Researcher: A helix tyrosine sits at this site on a putative surface-exposed Ltp-like lipoprotein domain from Actinomycetes.

The target is: MTSGQENALAAAENYLEIAPFSRKGLIRQLSSDAGDGYSRKDATYAADHVDVDWKEQAVKAAENYLDISPFSRQAMIEQLSSDAGDGYTRAQAEHGAEKAGL

The starting nanobody is: QVQLQESGGGLVQPGGSLRLSCAASGFPVFLISMRWYRQAPGEEREFVAFIMRASSLTNYADSVKGRFTISRDNGKNTLYLQMNSLKPEDTAVYFCVADLGDDDESWGQGTQVTVSS

The predicted pose of the binder on its target:
Amino acid sequence: MTSGQENALAAAENYLEIAPFSRKGLIRQLSSDAGDGYSRKDATYAADHVDVDWKEQAVKAAENYLDISPFSRQAMIEQLSSDAGDGYTRAQAEHGAEKAGL
Amino acid sequence: QVQLQESGGGLVQPGGSLRLSCAASGFPVFLISMRWYRQAPGEEREFVAFIMRASSLTNYADSVKGRFTISRDNGKNTLYLQMNSLKPEDTAVYFCVADLGDDDESWGQGTQVTVSS
């Protein structure tokens, strides 16, 4: 594990302690100038090596949205799975919506 | 159809404060991660602050940490940047930016902040 991979993994773990992320969303966070600026390769390594259940992350994200505003099931799935939204897979988004009560 | 309109810029003395507003239309502000950028004359745009969709997670450029605070008001559909302890080096045009995914972004027109005696 390179120094860049090691640092990116630690940053990923810190982010997941604060907020829910999809795999794609975590890669974007780690590799963007608004985040930590890791290379996409190191960010991808980190996202693939964190010990996290992406379906459970989708549940947490759905619950956060419902704390702010009501959603239909279809609107929640679209928000969780879209590129402008959270970037979960559709299966993860469906799981998140269902477990959040939609 | 995402539109962003910044306001609240102006001339302020060093040590002063300003609050920038970014009125959003075409989307609720809590559904999309949003950022502030700034650009001084002759410089590249630089990251200032970030707020994650549906979350209190925020990040700041080192140069503004402890002085600037990003926030949003879901009821007014507005993003804010509270800027305290302003310095001449904060002089720039400030832009509100919505992250639309896949390197797609929507930018406001910008609001001028000038910090001078």

Modeller: That is the target's Tyr65, numbering each chain sequentially rather than by an antibody scheme. All structures and outcomes here are predictions, untested by experiment. Mutated residues belong to the binder, and the partners they touch belong to the target.

Researcher: Round one is Arg53Gln/Asp99Leu. Arg53 touches Tyr65, hydrogen-bonds to Gly85 and salt-bridges Asp86, close to like-charged Arg28. Asp99 grazes Ala84.

Modeller: The modelled interaction gets weaker. Gln53 hydrogen-bonds to Gly85 and Asp86, and Leu99 still grazes Ala84. Losing the salt bridge may contribute. The starting sequence remains the working design.

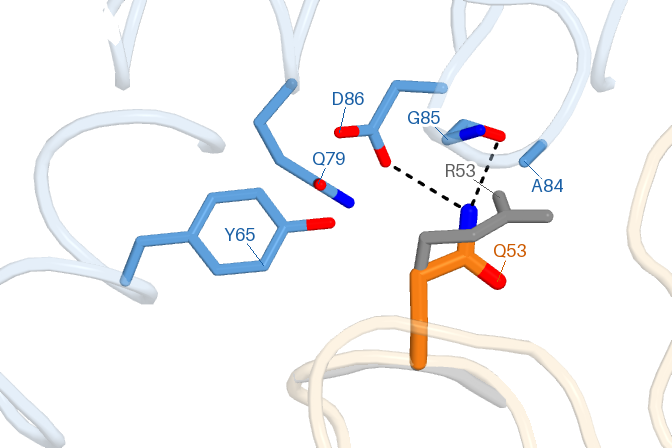
Arg53Gln near Tyr65, Gly85 and Asp86, with the old side chain gray, the new one orange and target residues blue. Each close-up shows one of several predicted models, with close polar atoms joined by dashes; a bond that most other predictions lack is treated as absent in the text.

Researcher: What about Phe30Leu/Leu100Asn? Phe30 in CDR1 lies against Tyr65, Ile68, Ser69 and Phe71, while Leu100 skims Asp83 and Ala84.

Modeller: The calculation strongly disfavors it and finds no reliable pose. Leucine may cover that aromatic patch poorly, though Asn100 could also be responsible.

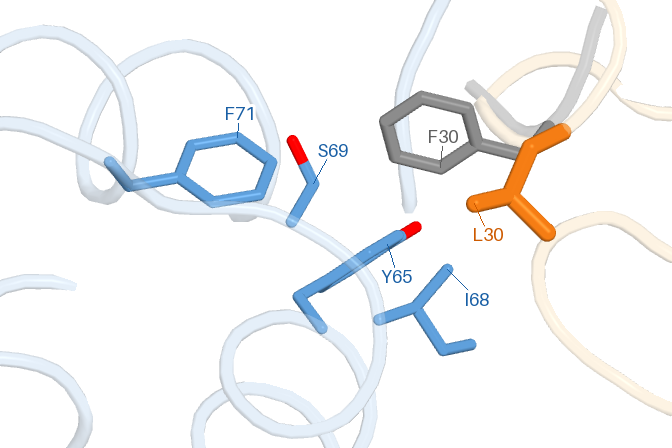
Phe30Leu beside Tyr65, Ile68, Ser69 and Phe71.

Researcher: And Leu57Lys/Gly101Ser? Leu57 in CDR2 nestles among Tyr15, Ile18, Ala19 and Phe21. Gly101 brushes Arg28, Asp83 and Ala84.

Modeller: That is computed to be very unfavorable, with no dependable placement. A charge on this second hydrophobic patch is plausibly costly.

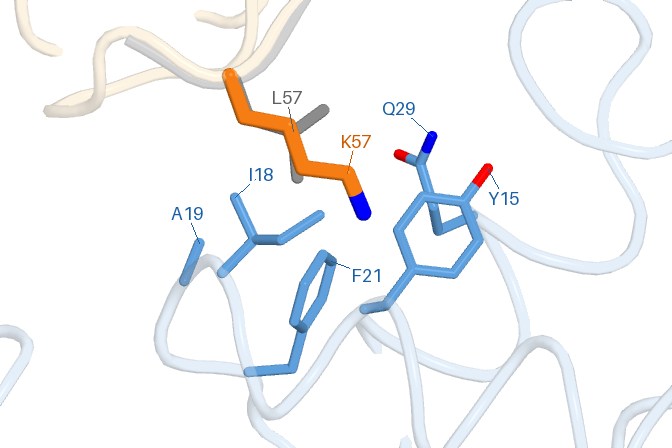
Leu57Lys overlaid on the working design's pose, near Tyr15, Ile18 and Phe21.

Researcher: Phe50Trp/Asp102Thr? Phe50 rests on Gln29 and Ala34, and Asp102 meets like-charged Asp83.

Modeller: The modelled interaction gets much weaker, and the pose is uncertain. Tryptophan may be too bulky, or the acid may matter despite its neighbor.

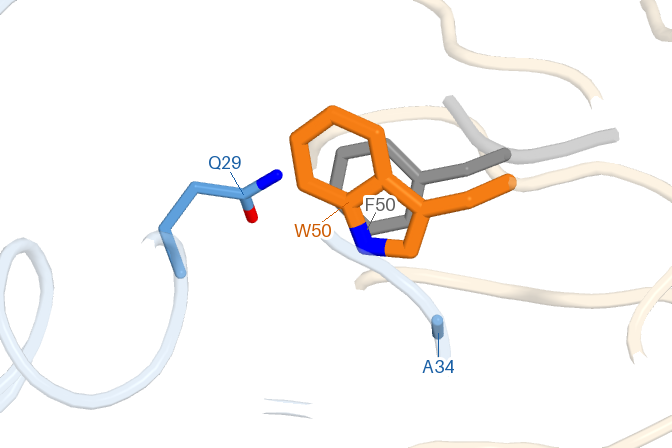
Phe50Trp beside Gln29 and Ala34.

Researcher: Val29Ile/Ile32Gln? Val29 has no stable partner, and Ile32 only grazes Ala84.

Modeller: This is computed to be favorable and becomes the working design. Ile29 remains without a partner, Gln32 still grazes Ala84, and the binder's Arg53 loses its Asp86 salt bridge. The contacts don't explain the gain.

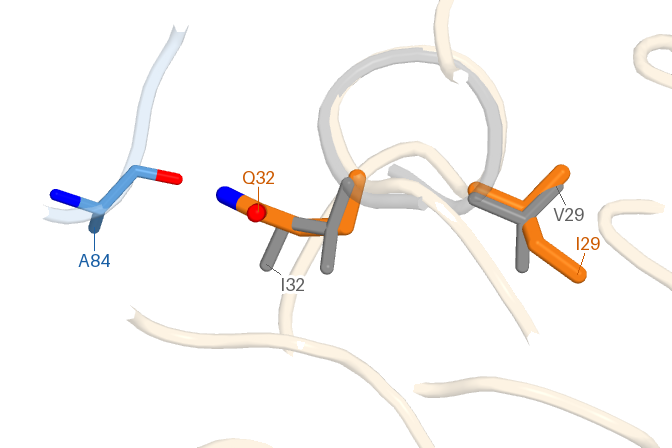
Val29Ile/Ile32Gln with the target's Ala84.

Researcher: Leu31Phe/Gly101Glu? Leu31 touches Tyr65, Phe71 and Gln79, with a backbone hydrogen bond to Gln79. Gly101 lies lightly against Arg28, Asp83 and Ala84.

Modeller: The pair is heavily disfavored by the calculation, leaving no trustworthy pose. The ring may crowd its neighbors, or glutamate may repel Asp83.

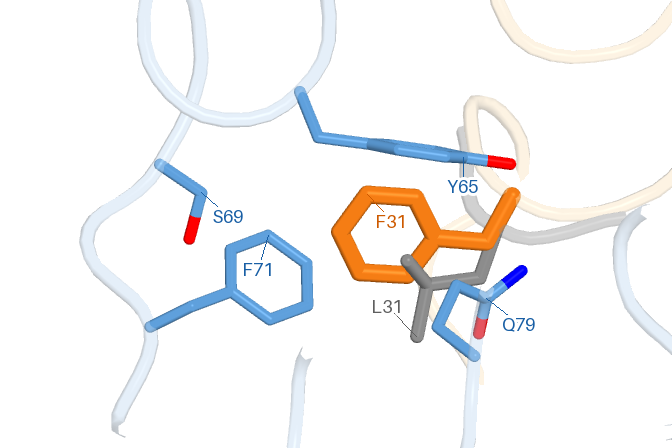
Leu31Phe among Tyr65, Phe71 and Gln79.

Researcher: Ser55Asp/Leu57Gln? Ser55 skims Ala19, and Leu57 covers the Tyr15 patch.

Modeller: The modelled interaction gets far weaker, without a credible pose. Both mutations bring more polar groups to a nonpolar surface, a likely cost.

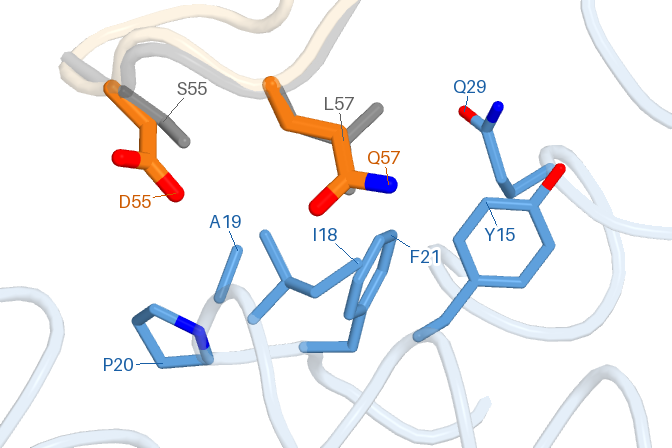
Ser55Asp/Leu57Gln overlaid on the working design's pose, near Tyr15, Ala19 and Phe21.

Researcher: Phe50Tyr/Arg53Gln? Phe50 contacts Gln29 and Ala34. Arg53, near Arg28, now hydrogen-bonds to the Ala84 and Gly85 backbone.

Modeller: The calculation is essentially indifferent, so the working design stays. Tyr50 keeps both contacts and adds a hydrogen bond to Gln29, while Gln53 bonds to Gly85 and Asp86. Both may be tolerated, or their effects may cancel.

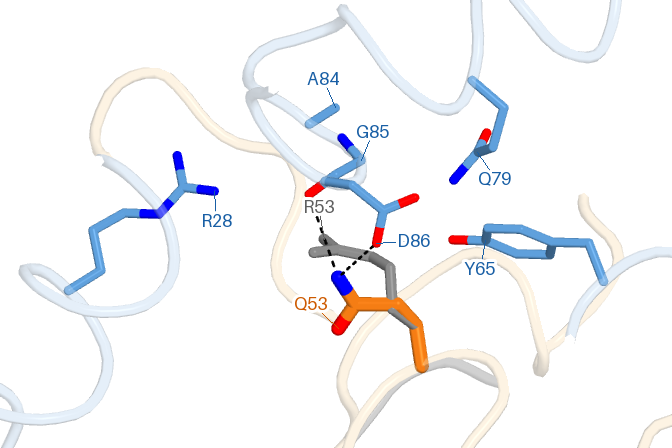
Arg53Gln near Arg28, Gly85 and Asp86.

Researcher: Ser33Asp/Asp99Glu? Ser33 has no lasting contact, and Asp99 brushes Ala84.

Modeller: The modelled interaction gets stronger, so both join the working design. Neither new residue holds a steady contact, but the binder's Arg53 regains its Asp86 salt bridge. The benefit may be indirect, perhaps through loop positioning.

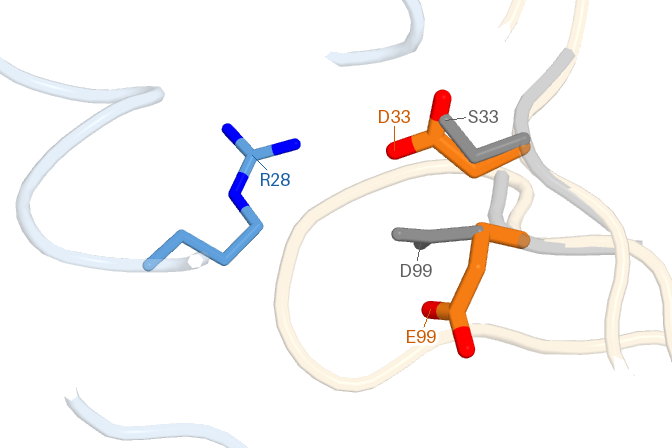
Ser33Asp/Asp99Glu with the target's Arg28.

Researcher: Phe50Tyr/Ala54Pro? Phe50 lies on Gln29 and Ala34, and Ala54 on Tyr65.

Modeller: It is computed to be highly unfavorable. Tyr50 again bonds to Gln29, and Pro54 reaches Asn64, Tyr65 and Ile68. However, the binder's Leu57 loses Ala19 and Phe21, and its Phe47 loses Asp33 on the target. Rigid proline may displace CDR2.

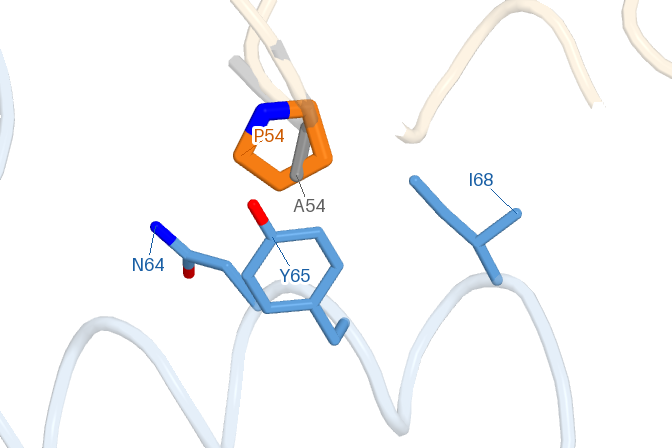
Ala54Pro beside Asn64, Tyr65 and Ile68.

Researcher: Phe30Met/Asp102Gln? Phe30 spans the Tyr65 patch, and Asp102 now forms salt bridges with Lys24 and Arg28.

Modeller: The calculation disfavors this by a wide margin. Met30 retains only Ile68, and Gln102 merely grazes Ala84. The binder's Leu31 and Leu57 also shed contacts. Losing the ring and the charge probably both hurt.

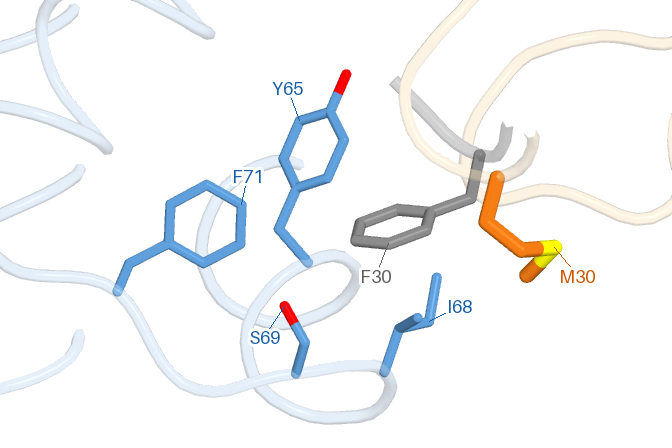
Phe30Met beside Tyr65, Ile68, Ser69 and Phe71.

Researcher: Leu57Ile/Asp102Ala? Leu57 sits on the Tyr15 patch, and Asp102 pairs with Lys24 and Arg28.

Modeller: The modelled interaction gets much weaker. Ile57 keeps all four partners, but Ala102 has none. The binder's Met52 also loses Ala19, and its Asn59 no longer bonds to Tyr15. The missing salt bridges are the likelier cause, though isoleucine's shape could contribute.

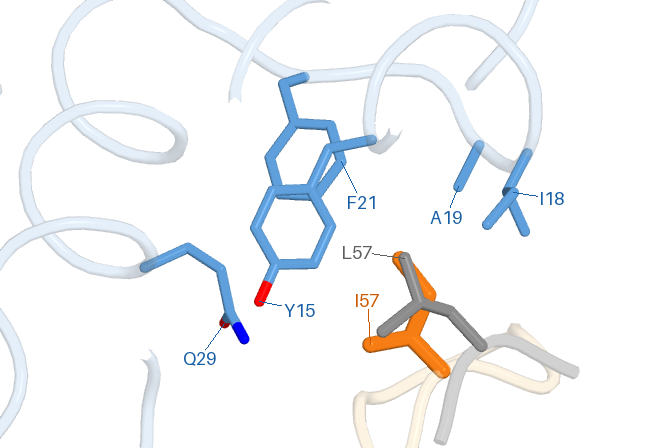
Leu57Ile among Tyr15, Ile18, Ala19 and Phe21.

Researcher: Phe50Tyr/Arg53Pro? Phe50 touches Gln29 and Ala34, while Arg53 engages Ala84, Gly85 and Asp86.

Modeller: This is computed to be very unfavorable, and no pose is convincing. Unlike arginine or glutamine, proline cannot donate hydrogen bonds to that target loop, which may explain it.

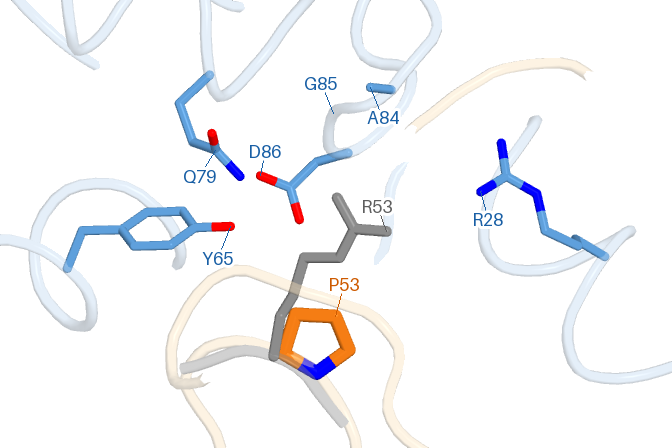
Arg53Pro overlaid on the working design's pose, near Ala84, Gly85 and Asp86.

Researcher: Leu31Val/Phe50Ile? Leu31 contacts Tyr65, Phe71 and Gln79, and Phe50 contacts Gln29 and Ala34.

Modeller: The calculation strongly disfavors them. Val31 keeps only Gln79, backbone bond included, and Ile50 only Ala34. The binder's Met52, Arg53 and Asn59 each lose a contact. Both smaller side chains seem to lack reach.

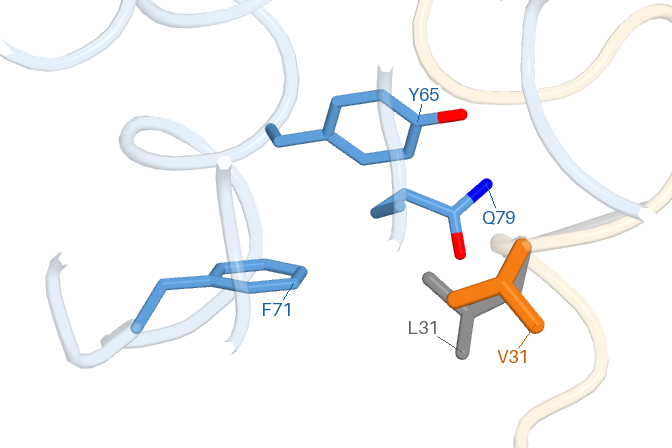
Leu31Val near Tyr65, Phe71 and Gln79.

Researcher: Phe50Tyr/Leu57Arg? The old residues cover Gln29 and Ala34, and the Tyr15 patch, respectively.

Modeller: The modelled interaction gets far weaker, with no reliable pose. As with lysine and glutamine, a polar side chain at 57 is the suspect.

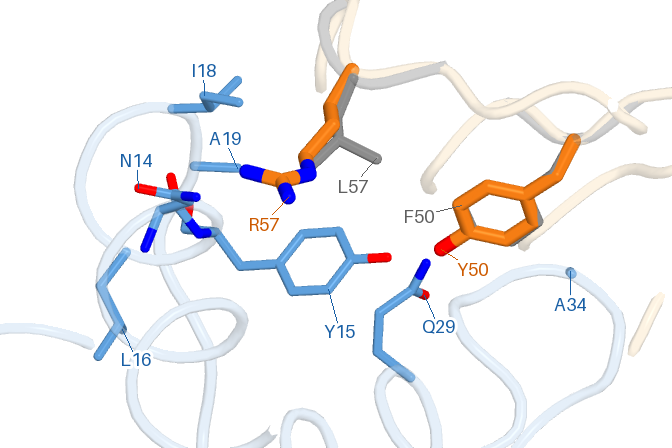
Phe50Tyr/Leu57Arg overlaid on the working design's pose, near Tyr15, Ile18, Gln29 and Ala34.

Researcher: Phe50Tyr/Asn59Asp? Phe50 rests on Gln29 and Ala34, and Asn59 hydrogen-bonds to Tyr15 and the Ala34 backbone.

Modeller: It is computed to be highly unfavorable, and the placement is uncertain. Aspartate lacks asparagine's hydrogen-bond donor, a plausible cause, though Tyr50 accompanies several large losses and cannot be cleared.

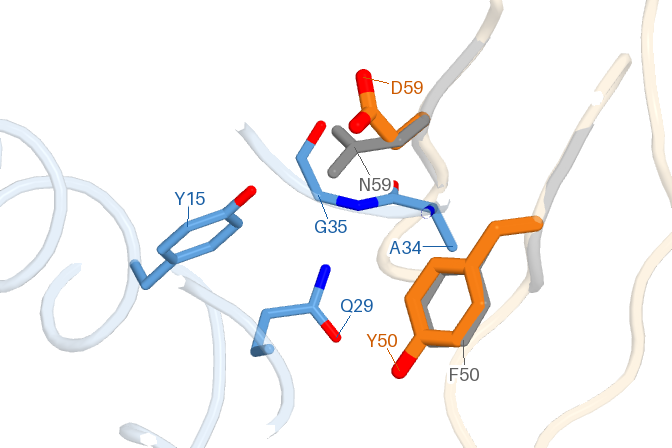
Phe50Tyr/Asn59Asp overlaid on the working design's pose, near Tyr15, Gln29 and Ala34.

Researcher: Which design comes out best?

Modeller: The one carrying Val29Ile/Ile32Gln/Ser33Asp/Asp99Glu. The calculation favors it greatly over the start and gives a confident interface.

Its sequence is: QVQLQESGGGLVQPGGSLRLSCAASGFPIFLQDMRWYRQAPGEEREFVAFIMRASSLTNYADSVKGRFTISRDNGKNTLYLQMNSLKPEDTAVYFCVAELGDDDESWGQGTQVTVSS

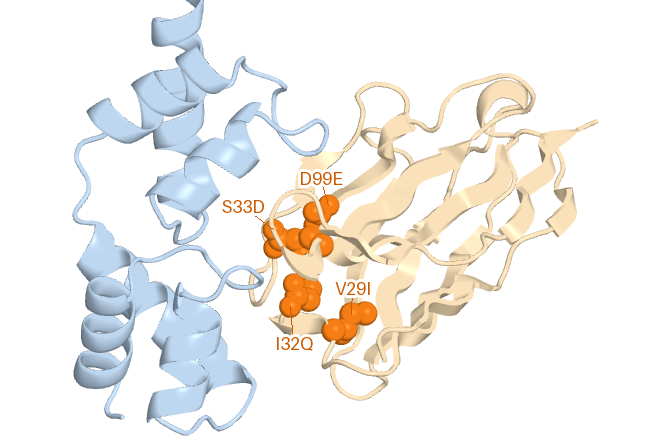
The final complex, with the target pale blue, the binder pale orange and mutated side chains as orange spheres.

Researcher: So what does this target want from a binder?

Modeller: The predictions favor covering two hydrophobic patches: the binder's aromatic Phe30 and mid-sized Leu31 on Tyr65 and Phe71, and its nonpolar Met52 and Leu57 on Ala19 and Phe21. The binder's Tyr37, Phe47 and Phe50 supply rings around the target's Gln29, Asp33 and Ala34. Hydrogen-bond donors suit binder positions 53 and 59, and an acid at 102 suits the target's Lys24 and Arg28.

The gains come from mutations with little direct contact. Since every mutation comes paired, individual blame is inferred, but the predictions argue against polar residues at 57, proline at 53 or 54, losing the ring at 30 or the charge at 102, and markedly resizing 31 or 50.